Antibody Fv variants against nascent polypeptide-associated complex protein

The target was the nascent polypeptide-associated complex protein from Sulfolobaceae: MKPKPSQFKNLERMLGLKTEQLDAVKVTIELKDKILIIENPTVIKMIAQGQEIYSVIGEAKEAQKEEPKVEIKDEDVKFVMEQTGKGEQEVKEALQKANGDIAKAILLLTGQET

The starting Fv, numbered sequentially along each chain, was: VH: QVKLVQSGAEVKKPGASVKVSCKASGYISPLLVIAWVRQAPGQGLEWIGEILPSKGLTNYAQKFQGRATMTADTSTSTVYMELSSLRSEDTAVYYCARIDVLSQGMDVWGQGTTVTVSS VL: DIQMTQSPSSLSASVGDRVTITCQASQDIKYKLNWYQQKPGKAPKLLIYYAKALESGVPSRFSGSGSGTDYTFTISSLQPEDIATYYCQQSYGDESTFGGGTKVEIK

A model of the two together, with the target as the first chain:
Amino acid sequence: MKPKPSQFKNLERMLGLKTEQLDAVKVTIELKDKILIIENPTVIKMIAQGQEIYSVIGEAKEAQKEEPKVEIKDEDVKFVMEQTGKGEQEVKEALQKANGDIAKAILLLTGQET
Amino acid sequence: QVKLVQSGAEVKKPGASVKVSCKASGYISPLLVIAWVRQAPGQGLEWIGEILPSKGLTNYAQKFQGRATMTADTSTSTVYMELSSLRSEDTAVYYCARIDVLSQGMDVWGQGTTVTVSS
Amino acid sequence: DIQMTQSPSSLSASVGDRVTITCQASQDIKYKLNWYQQKPGKAPKLLIYYAKALESGVPSRFSGSGSGTDYTFTISSLQPEDIATYYCQQSYGDESTFGGGTKVEIK
Repeated sequence: MKPKPSQFKNLERMLGLKTEQLDAVKVTIELKDKILIIENPTVIKMIAQGQEIYSVIGEAKEAQKEEPKVEIKDEDVKFVMEQTGKGEQEVKEALQKANGDIAKAILLLTGQET
Repeated sequence: QVKLVQSGAEVKKPGASVKVSCKASGYISPLLVIAWVRQAPGQGLEWIGEILPSKGLTNYAQKFQGRATMTADTSTSTVYMELSSLRSEDTAVYYCARIDVLSQGMDVWGQGTTVTVSS
Repeated sequence: DIQMTQSPSSLSASVGDRVTITCQASQDIKYKLNWYQQKPGKAPKLLIYYAKALESGVPSRFSGSGSGTDYTFTISSLQPEDIATYYCQQSYGDESTFGGGTKVEIK
């Protein structure tokens, strides 16, 4: 039997809030310096006084942020190929790892791999 | 941390009323909700109702509608549950408990008040 | 009114055993189900809320699962201090209701 519209008959109505559990598989929290990943979390959405609040319960695991792809210039690729004797694909991968730093990419390909 | 301290044991005759108090101490939120739950000897838990003291709002189980009355004195941070027209079946331990807004569970309980109804 | 059918009413198990308790609601309660532990002579203690969320300070051997009308409480490895009666409670309906309880004993 439905409660009367003008009466507060349960906790959520008394408090002026509404909650809903979300069937989430994963929650990802991107911080300035890392990512937190929570697998199989309990996620509760609460709407209170026009505000949405999300409660996330579970064990978080840290992960590194994916670095932004750096634009790799063709001239830099050619220069590193000339300096190292390595192929185009290998040089591009080294430059990506080195975040566009030519000196670092050369070290990756020639001197520091031992 | 919130603590709930209840009034002492009561012995009543059938047909009388009993009023149990529950004093909250510590941080008292305007969103404090107090539930009342009883347990007859050897039996399970039975929900009676709940009160939001800041607004004087109450919610009663149908079984207790008309017999149970919950009130609050916000100046003393105390809630009361009064049960009228007592019968032997009302013999129980009566608990108050805080309902936590986030979990919506009863996460802090009073120590219980034994009410005995006998002739 | 939402009726909660809790089973079994009692059980006896050995230390280290996996213990499972079930609650069935008479209608969908949308995960709004809590589990409590009560030791003799004590007030109940909240263990699990929202069907599966563990209350702070509760050992990880306790867990909850389920949805809709069917919910399960599990103790993965029963310990001597887990001797108690366990109750489920729904908070979805206009009235809150408890299951009948499950008394857990050690053999």

Nothing was measured: the structures were predicted, and every binding outcome was inferred from them.

The first variant, VH p.Pro53Ala/p.Gln104Phe with VL p.Tyr31Lys, ranked level with the starting baseline and was not kept. In CDR-H3, VH Gln104 had touched target Leu11 and hydrogen-bonded to Glu12 and Thr19. Phenylalanine gave up those bonds and lay against Leu11, Glu12 and Leu17. VL Lys31 added a salt bridge to target Asp23, while VH position 53 made no steady contact with either side chain. Gains and losses may have cancelled.

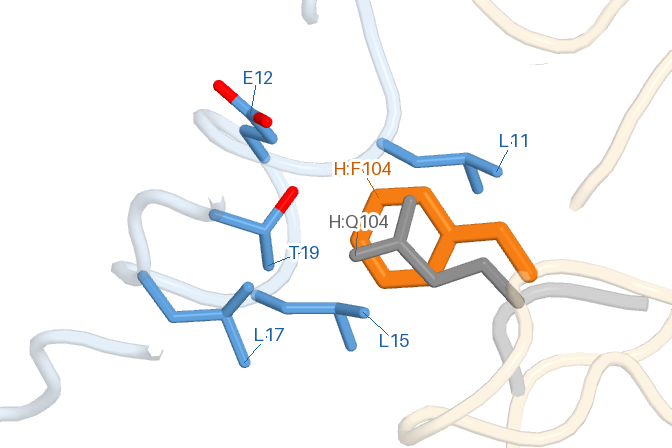
VH p.Gln104Phe beside target Leu11, Glu12, Leu17 and Thr19, with the old side chain in gray, the new one in orange and target residues in blue. These views use one predicted model apiece and draw its polar contacts as dashes; only those that persist from model to model count as bonds in the text.

VL p.Tyr50Trp, a single swap in CDR-L2, was predicted to stabilize the complex and became the baseline. The tyrosine had hydrogen-bonded to target Thr19 and touched Ile44. Tryptophan lost that bond but spread over Thr19, Glu20, Gln21 and Ile44, and gained a backbone hydrogen bond with Gln21. These target residues lie in strands, and the broader ring probably covered their surface more fully.

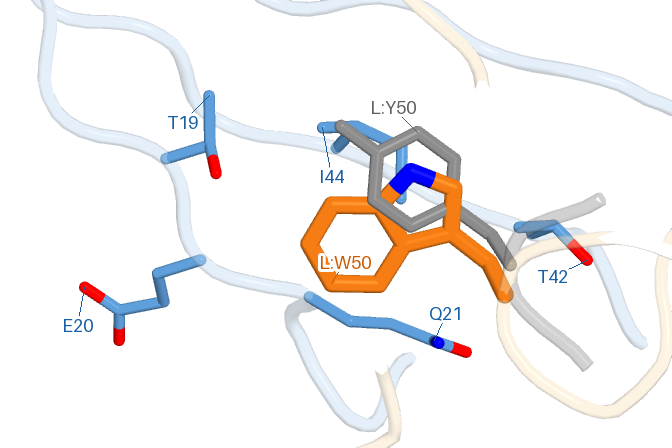
VL p.Tyr50Trp with target Thr19, Glu20, Gln21 and Ile44.

VH p.Leu57Gln/p.Gln104Leu with VL p.Gly93Asn scored below that baseline. In CDR-H2, VH Leu57 had rested on target Phe8 and Met14, but the polar glutamine kept only Met14. VH Leu104 could not form glutamine's hydrogen bonds and only grazed target Leu11, Glu12 and Thr19, so little packing replaced them. VL position 93 stayed marginal, and VL Trp50 lost its backbone hydrogen bond. Either VH swap could have been costly.

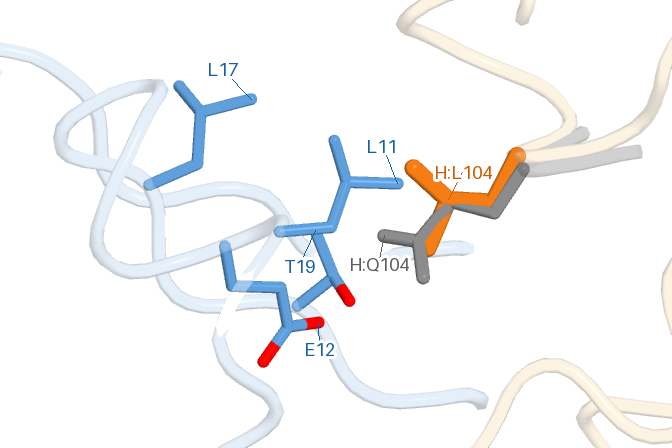
VH p.Gln104Leu near target Leu11, Glu12 and Thr19.

The variant combining VH p.Glu50Gly/p.Gly56Ala with VL p.Tyr49Trp/p.Tyr50Trp's new residue changed again, p.Trp50Asn, ranked far worse. No reliable pose emerged, so only the old contacts can be read. VH Glu50 had touched target Met14, the framework residue VL Tyr49 had covered Ile57, and VL Trp50 had spanned the strands. Shrinking VL Trp50 to asparagine plausibly removed much packing, but the damage cannot be assigned to one swap.

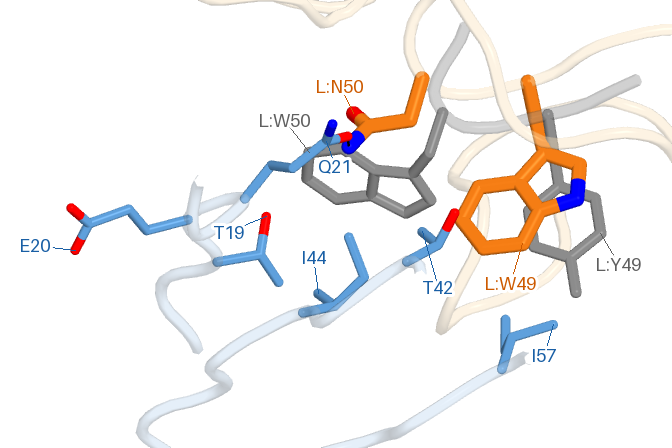
VL p.Tyr49Trp/p.Trp50Asn with target Thr19, Gln21, Ile44 and Ile57.

VH p.Leu57Tyr/p.Thr58Phe with VL p.Tyr31Lys outperformed the baseline in silico and replaced it. VH Tyr57 kept target Phe8 and Met14 and also reached Ser6. VH Thr58 had made a main-chain hydrogen bond with target Phe8; phenylalanine retained it, paired with the Ser6 backbone too, and leaned on Ser6 and Gln7. VL Lys31 touched target Gln21 as tyrosine had. The paired aromatics may have held the target's N-terminal loop better, although neither was tested alone.

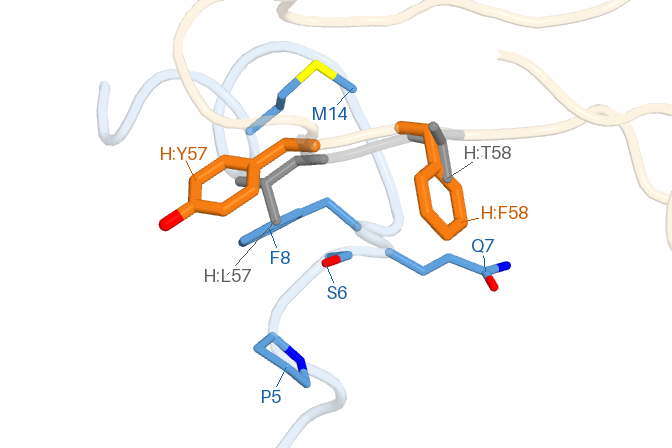
VH p.Leu57Tyr/p.Thr58Phe along target Ser6, Gln7, Phe8 and Met14.

Next, VH p.Tyr57Ile/p.Val101Ile with VL p.Trp50Tyr scored far below the baseline. VH Ile57 reached the same target residues as tyrosine. In CDR-H3, VH Val101 had sat against target Met46, whereas the larger isoleucine only brushed it, and neighboring VH Leu102 lost Ile44 and Ser55. VL Tyr50 retained only Ile44. Weaker packing across the strands, from both chains, was a likely cause.

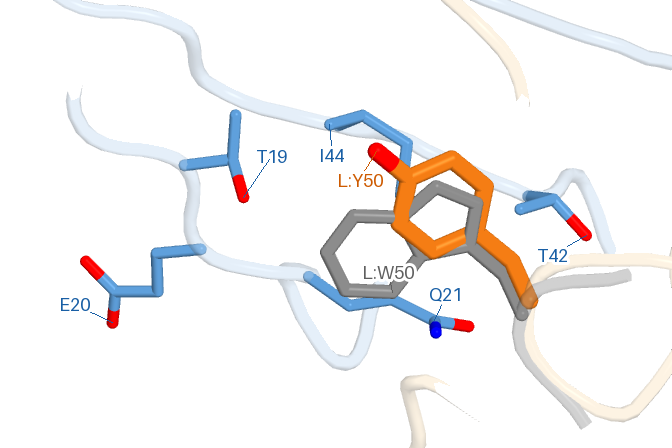
VL p.Trp50Tyr facing target Thr19, Glu20, Gln21 and Ile44.

VH p.Pro53Ala/p.Gln104Met with VL p.Ala53Pro/p.Ser91Trp ranked better, and all four swaps entered the baseline. VH Met104 traded glutamine's hydrogen bonds for contact with Leu11 and Leu15 on the target helix, where a flexible, nonpolar chain may fit well. In CDR-L3, VL Trp91 reached target Glu12, which serine had not steadily done. VL Pro53 added target Ile57 to the existing Thr42 contact, and VL Lys32 regained a hydrogen bond to the Thr19 backbone. VH Ala53 stayed off the target. The credit belongs to the set.

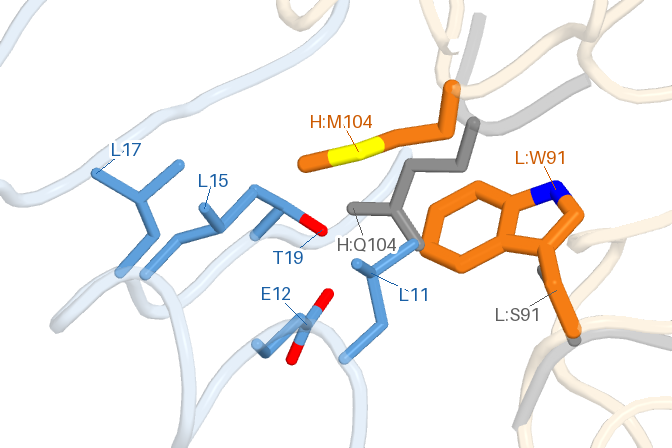
VH p.Gln104Met and VL p.Ser91Trp around target Leu11, Glu12 and Leu15.

VH p.Phe58Thr with VL p.Trp50Tyr/p.Pro53Ala was predicted to destabilize the complex relative to the new baseline. VH Thr58 kept the main-chain pairing and added a hydrogen bond to the target Ser6 backbone, but lost the ring's packing against Ser6 and Gln7. VL Tyr50 hydrogen-bonded to target Thr19 yet covered less of the strand, and VL Ala53 no longer reached Ile57. The added hydrogen bonds apparently did not repay the lost packing.

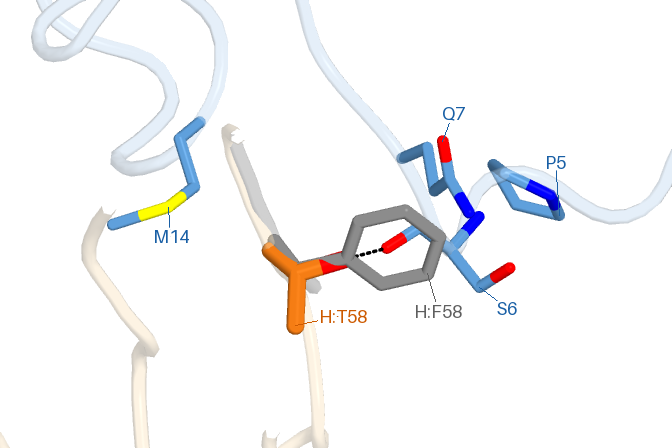
VH p.Phe58Thr beside target Pro5, Ser6 and Gln7.

On its own, VL p.Lys32Ser underperformed in silico. This CDR-L1 lysine had formed a salt bridge with target Glu12 and a hydrogen bond to the Thr19 backbone, linking helix and strand. The short, uncharged serine held neither. VL Trp50 also lost its Glu20 contact and its backbone bond with Gln21, suggesting that the lysine helped seat the nearby ring.

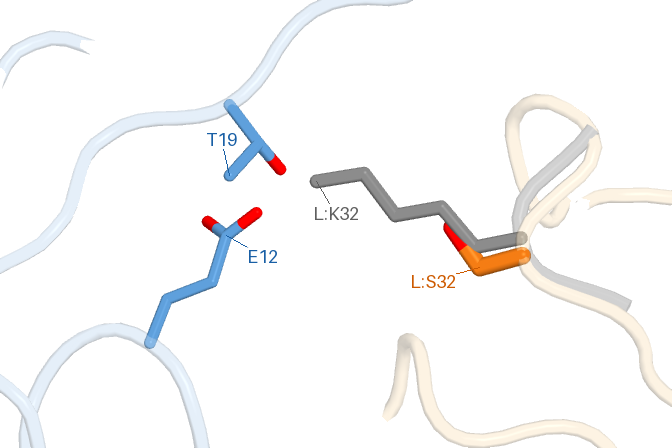
VL p.Lys32Ser with target Glu12 and Thr19.

VL p.Asp94Asn scored on a par with the baseline, which was retained. The CDR-L3 aspartate had touched target Lys9 without forming a salt bridge, and asparagine only skimmed Lys9 and Asn10. The negative charge seemed to contribute little.

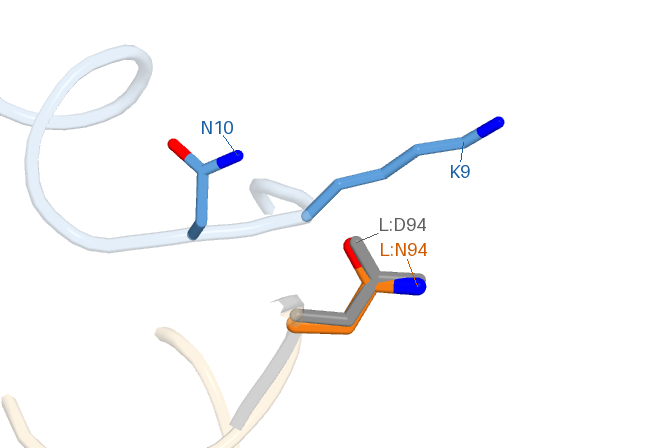
VL p.Asp94Asn near target Lys9 and Asn10.

VH p.Tyr57Leu/p.Phe58Thr with VL p.Trp50Tyr ranked worse than the baseline. VH Leu57 held target Phe8 but not Met14. VH Thr58 touched only target Pro5, this time without main-chain pairing to Ser6 and Phe8, and VL Tyr50 kept only Ile44. Restoring these starting residues thinned the contacts at both the loop and the strands, which probably explains the drop.

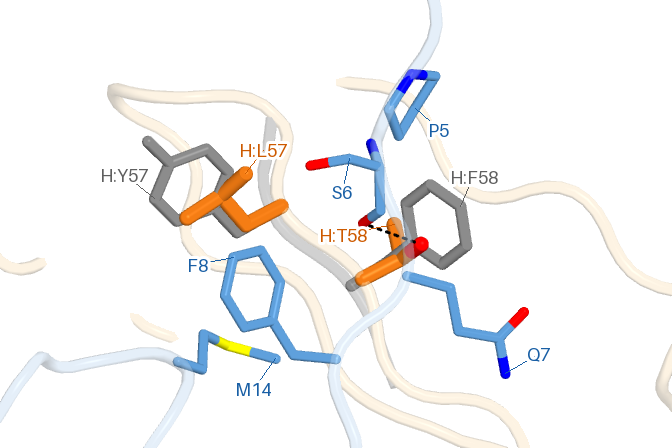
VH p.Tyr57Leu/p.Phe58Thr with target Pro5, Ser6, Phe8 and Met14.

VH p.Leu52Met/p.Gly56Phe/p.Asn59Tyr, all in CDR-H2, was predicted to destabilize the complex greatly. VH Met52 added target Met14 to its Leu15 contact, VH Phe56 reached Met1 and Pro3, and VH Tyr59 met Lys9 where asparagine had met Phe8. However, the pose shifted: VH Glu50 left target Leu11 and Met14, and VH Tyr57 left Phe8. The added bulk may have gained peripheral contacts at the expense of central ones.

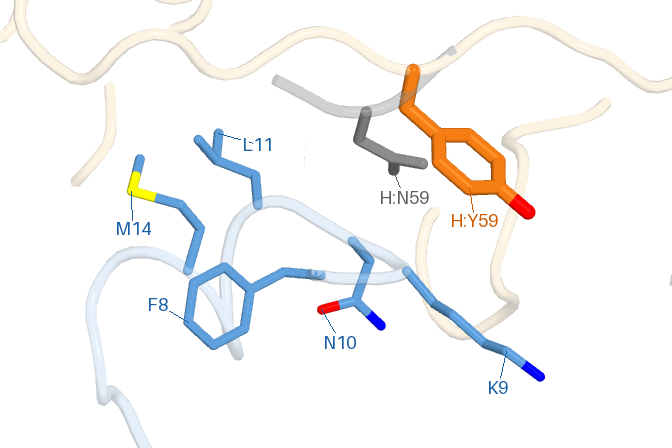
VH p.Asn59Tyr among target Phe8, Lys9, Asn10 and Leu11.

With VH p.Gly56Pro alone, the ranking was essentially unchanged and the baseline stood. Proline, like glycine, hardly met target Ser6, although VH Phe58 lost its Gln7 contact. The position appeared to tolerate a compact, rigid residue without benefiting from it.

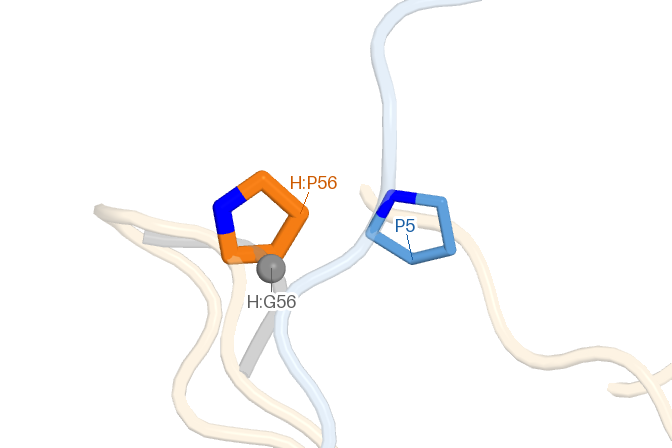
VH p.Gly56Pro near target Pro5.

VL p.Asp94Glu scored neither above nor below the baseline and was not carried forward. The longer acid touched target Lys9 as aspartate had, still without a salt bridge. Together with the asparagine variant, this suggested that neither charge nor a little extra length mattered much here.

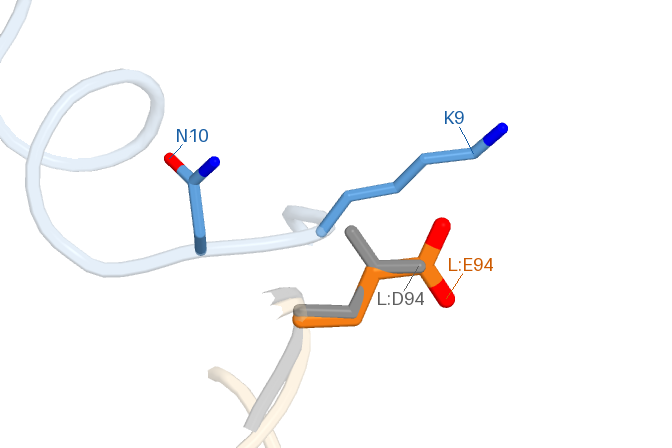
VL p.Asp94Glu beside target Lys9 and Asn10.

VH p.Glu50Tyr/p.Phe58Asn with VL p.Tyr49Ile underperformed severely in silico, and the complex could not be modelled with confidence. The swaps replaced VH Glu50 against target Leu11 and Met14, the VH Phe58 ring against Ser6 and Gln7, and VL Tyr49 over Ile57. Both variants that lacked a reliable pose had altered VH Glu50 and VL Tyr49. Either residue might therefore be important, but their effects were never separated.

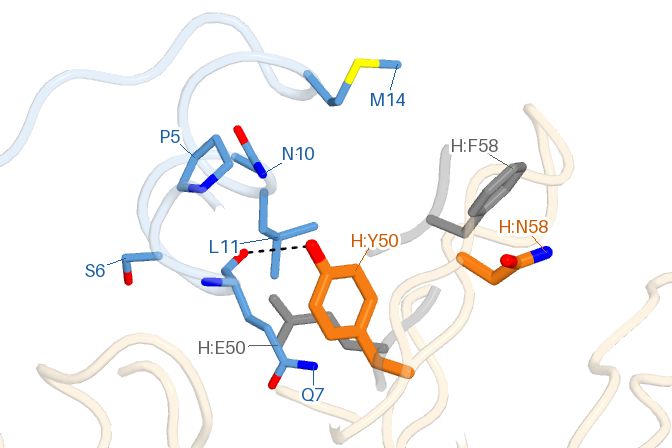
VH p.Glu50Tyr/p.Phe58Asn with target Ser6, Gln7, Leu11 and Met14.

VH p.Tyr57Leu with VL p.Lys31Leu/p.Trp50Tyr/p.Pro53Asn scored below the baseline. Polar contacts multiplied: VL Tyr50 hydrogen-bonded to target Thr19, VL Asn53 to Gln21 and Thr42, and VL Lys52 formed a salt bridge with Asp23. Meanwhile, target Ile57 lost both VL position 53 and VL Tyr49, VH Leu57 lost Met14, and VL Leu31 scarcely reached Gln21. Exposed polar bonds compete with water and may have been a poor exchange for nonpolar packing.

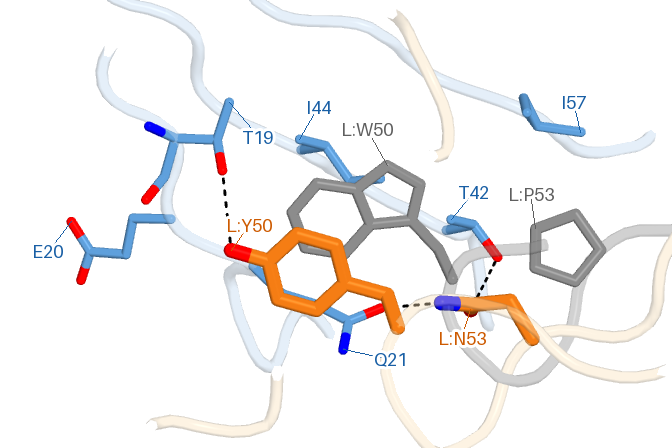
VL p.Trp50Tyr/p.Pro53Asn over target Thr19, Gln21, Thr42 and Ile57.

The best design was thus the standing baseline, carrying VH p.Pro53Ala/p.Leu57Tyr/p.Thr58Phe/p.Gln104Met and VL p.Tyr31Lys/p.Tyr50Trp/p.Ala53Pro/p.Ser91Trp. It ranked far better than the start and had a confidently predicted interface. Its sequence was: VH: QVKLVQSGAEVKKPGASVKVSCKASGYISPLLVIAWVRQAPGQGLEWIGEILASKGYFNYAQKFQGRATMTADTSTSTVYMELSSLRSEDTAVYYCARIDVLSMGMDVWGQGTTVTVSS VL: DIQMTQSPSSLSASVGDRVTITCQASQDIKKKLNWYQQKPGKAPKLLIYWAKPLESGVPSRFSGSGSGTDYTFTISSLQPEDIATYYCQQWYGDESTFGGGTKVEIK

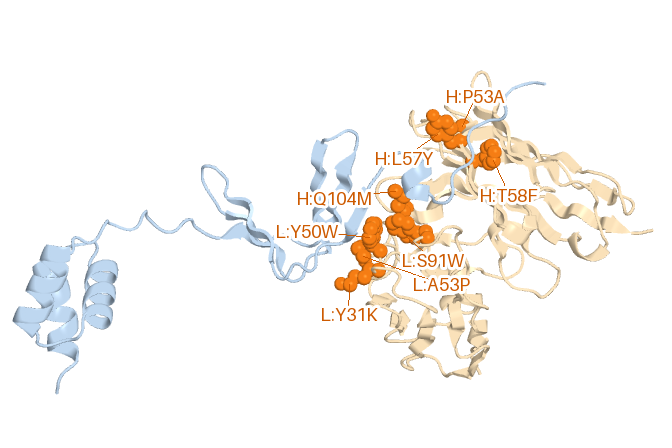
The whole final complex, with the target in pale blue, the binder in pale orange and the side chains that differ from the start as orange spheres.

Overall, the predictions favored a binder that covered the target's strands, helix and N-terminal loop together. The best-supported choices, each isolated by a single swap, were a broad ring, VL Trp50, over target Thr19 to Gln21 and Ile44, and a long positive side chain, VL Lys32, reaching Glu12 and the Thr19 backbone.

Other preferences rested on combined swaps. Target Leu11 and Leu15 were covered by nonpolar side chains, VH Met104 alongside the original VH Val33, Leu52 and Ile99, with VL Trp91 against Glu12. The stretch from target Ser6 to Phe8, together with Met14, favored the aromatics VH Tyr57 and Phe58 and main-chain pairing. Target Thr42 and Ile57 favored packing from VL Pro53, with VL Tyr49 also on Ile57.

The predictions argued against smaller residues at VL positions 32 and 50, against enlarging several CDR-H2 residues around VH Tyr57 and Phe58 at once, and against trading packing for surface hydrogen bonds. Changing VH Glu50 and VL Tyr49 together looked especially risky, while the modest single swaps at VH position 56 and VL position 94 made little predicted difference.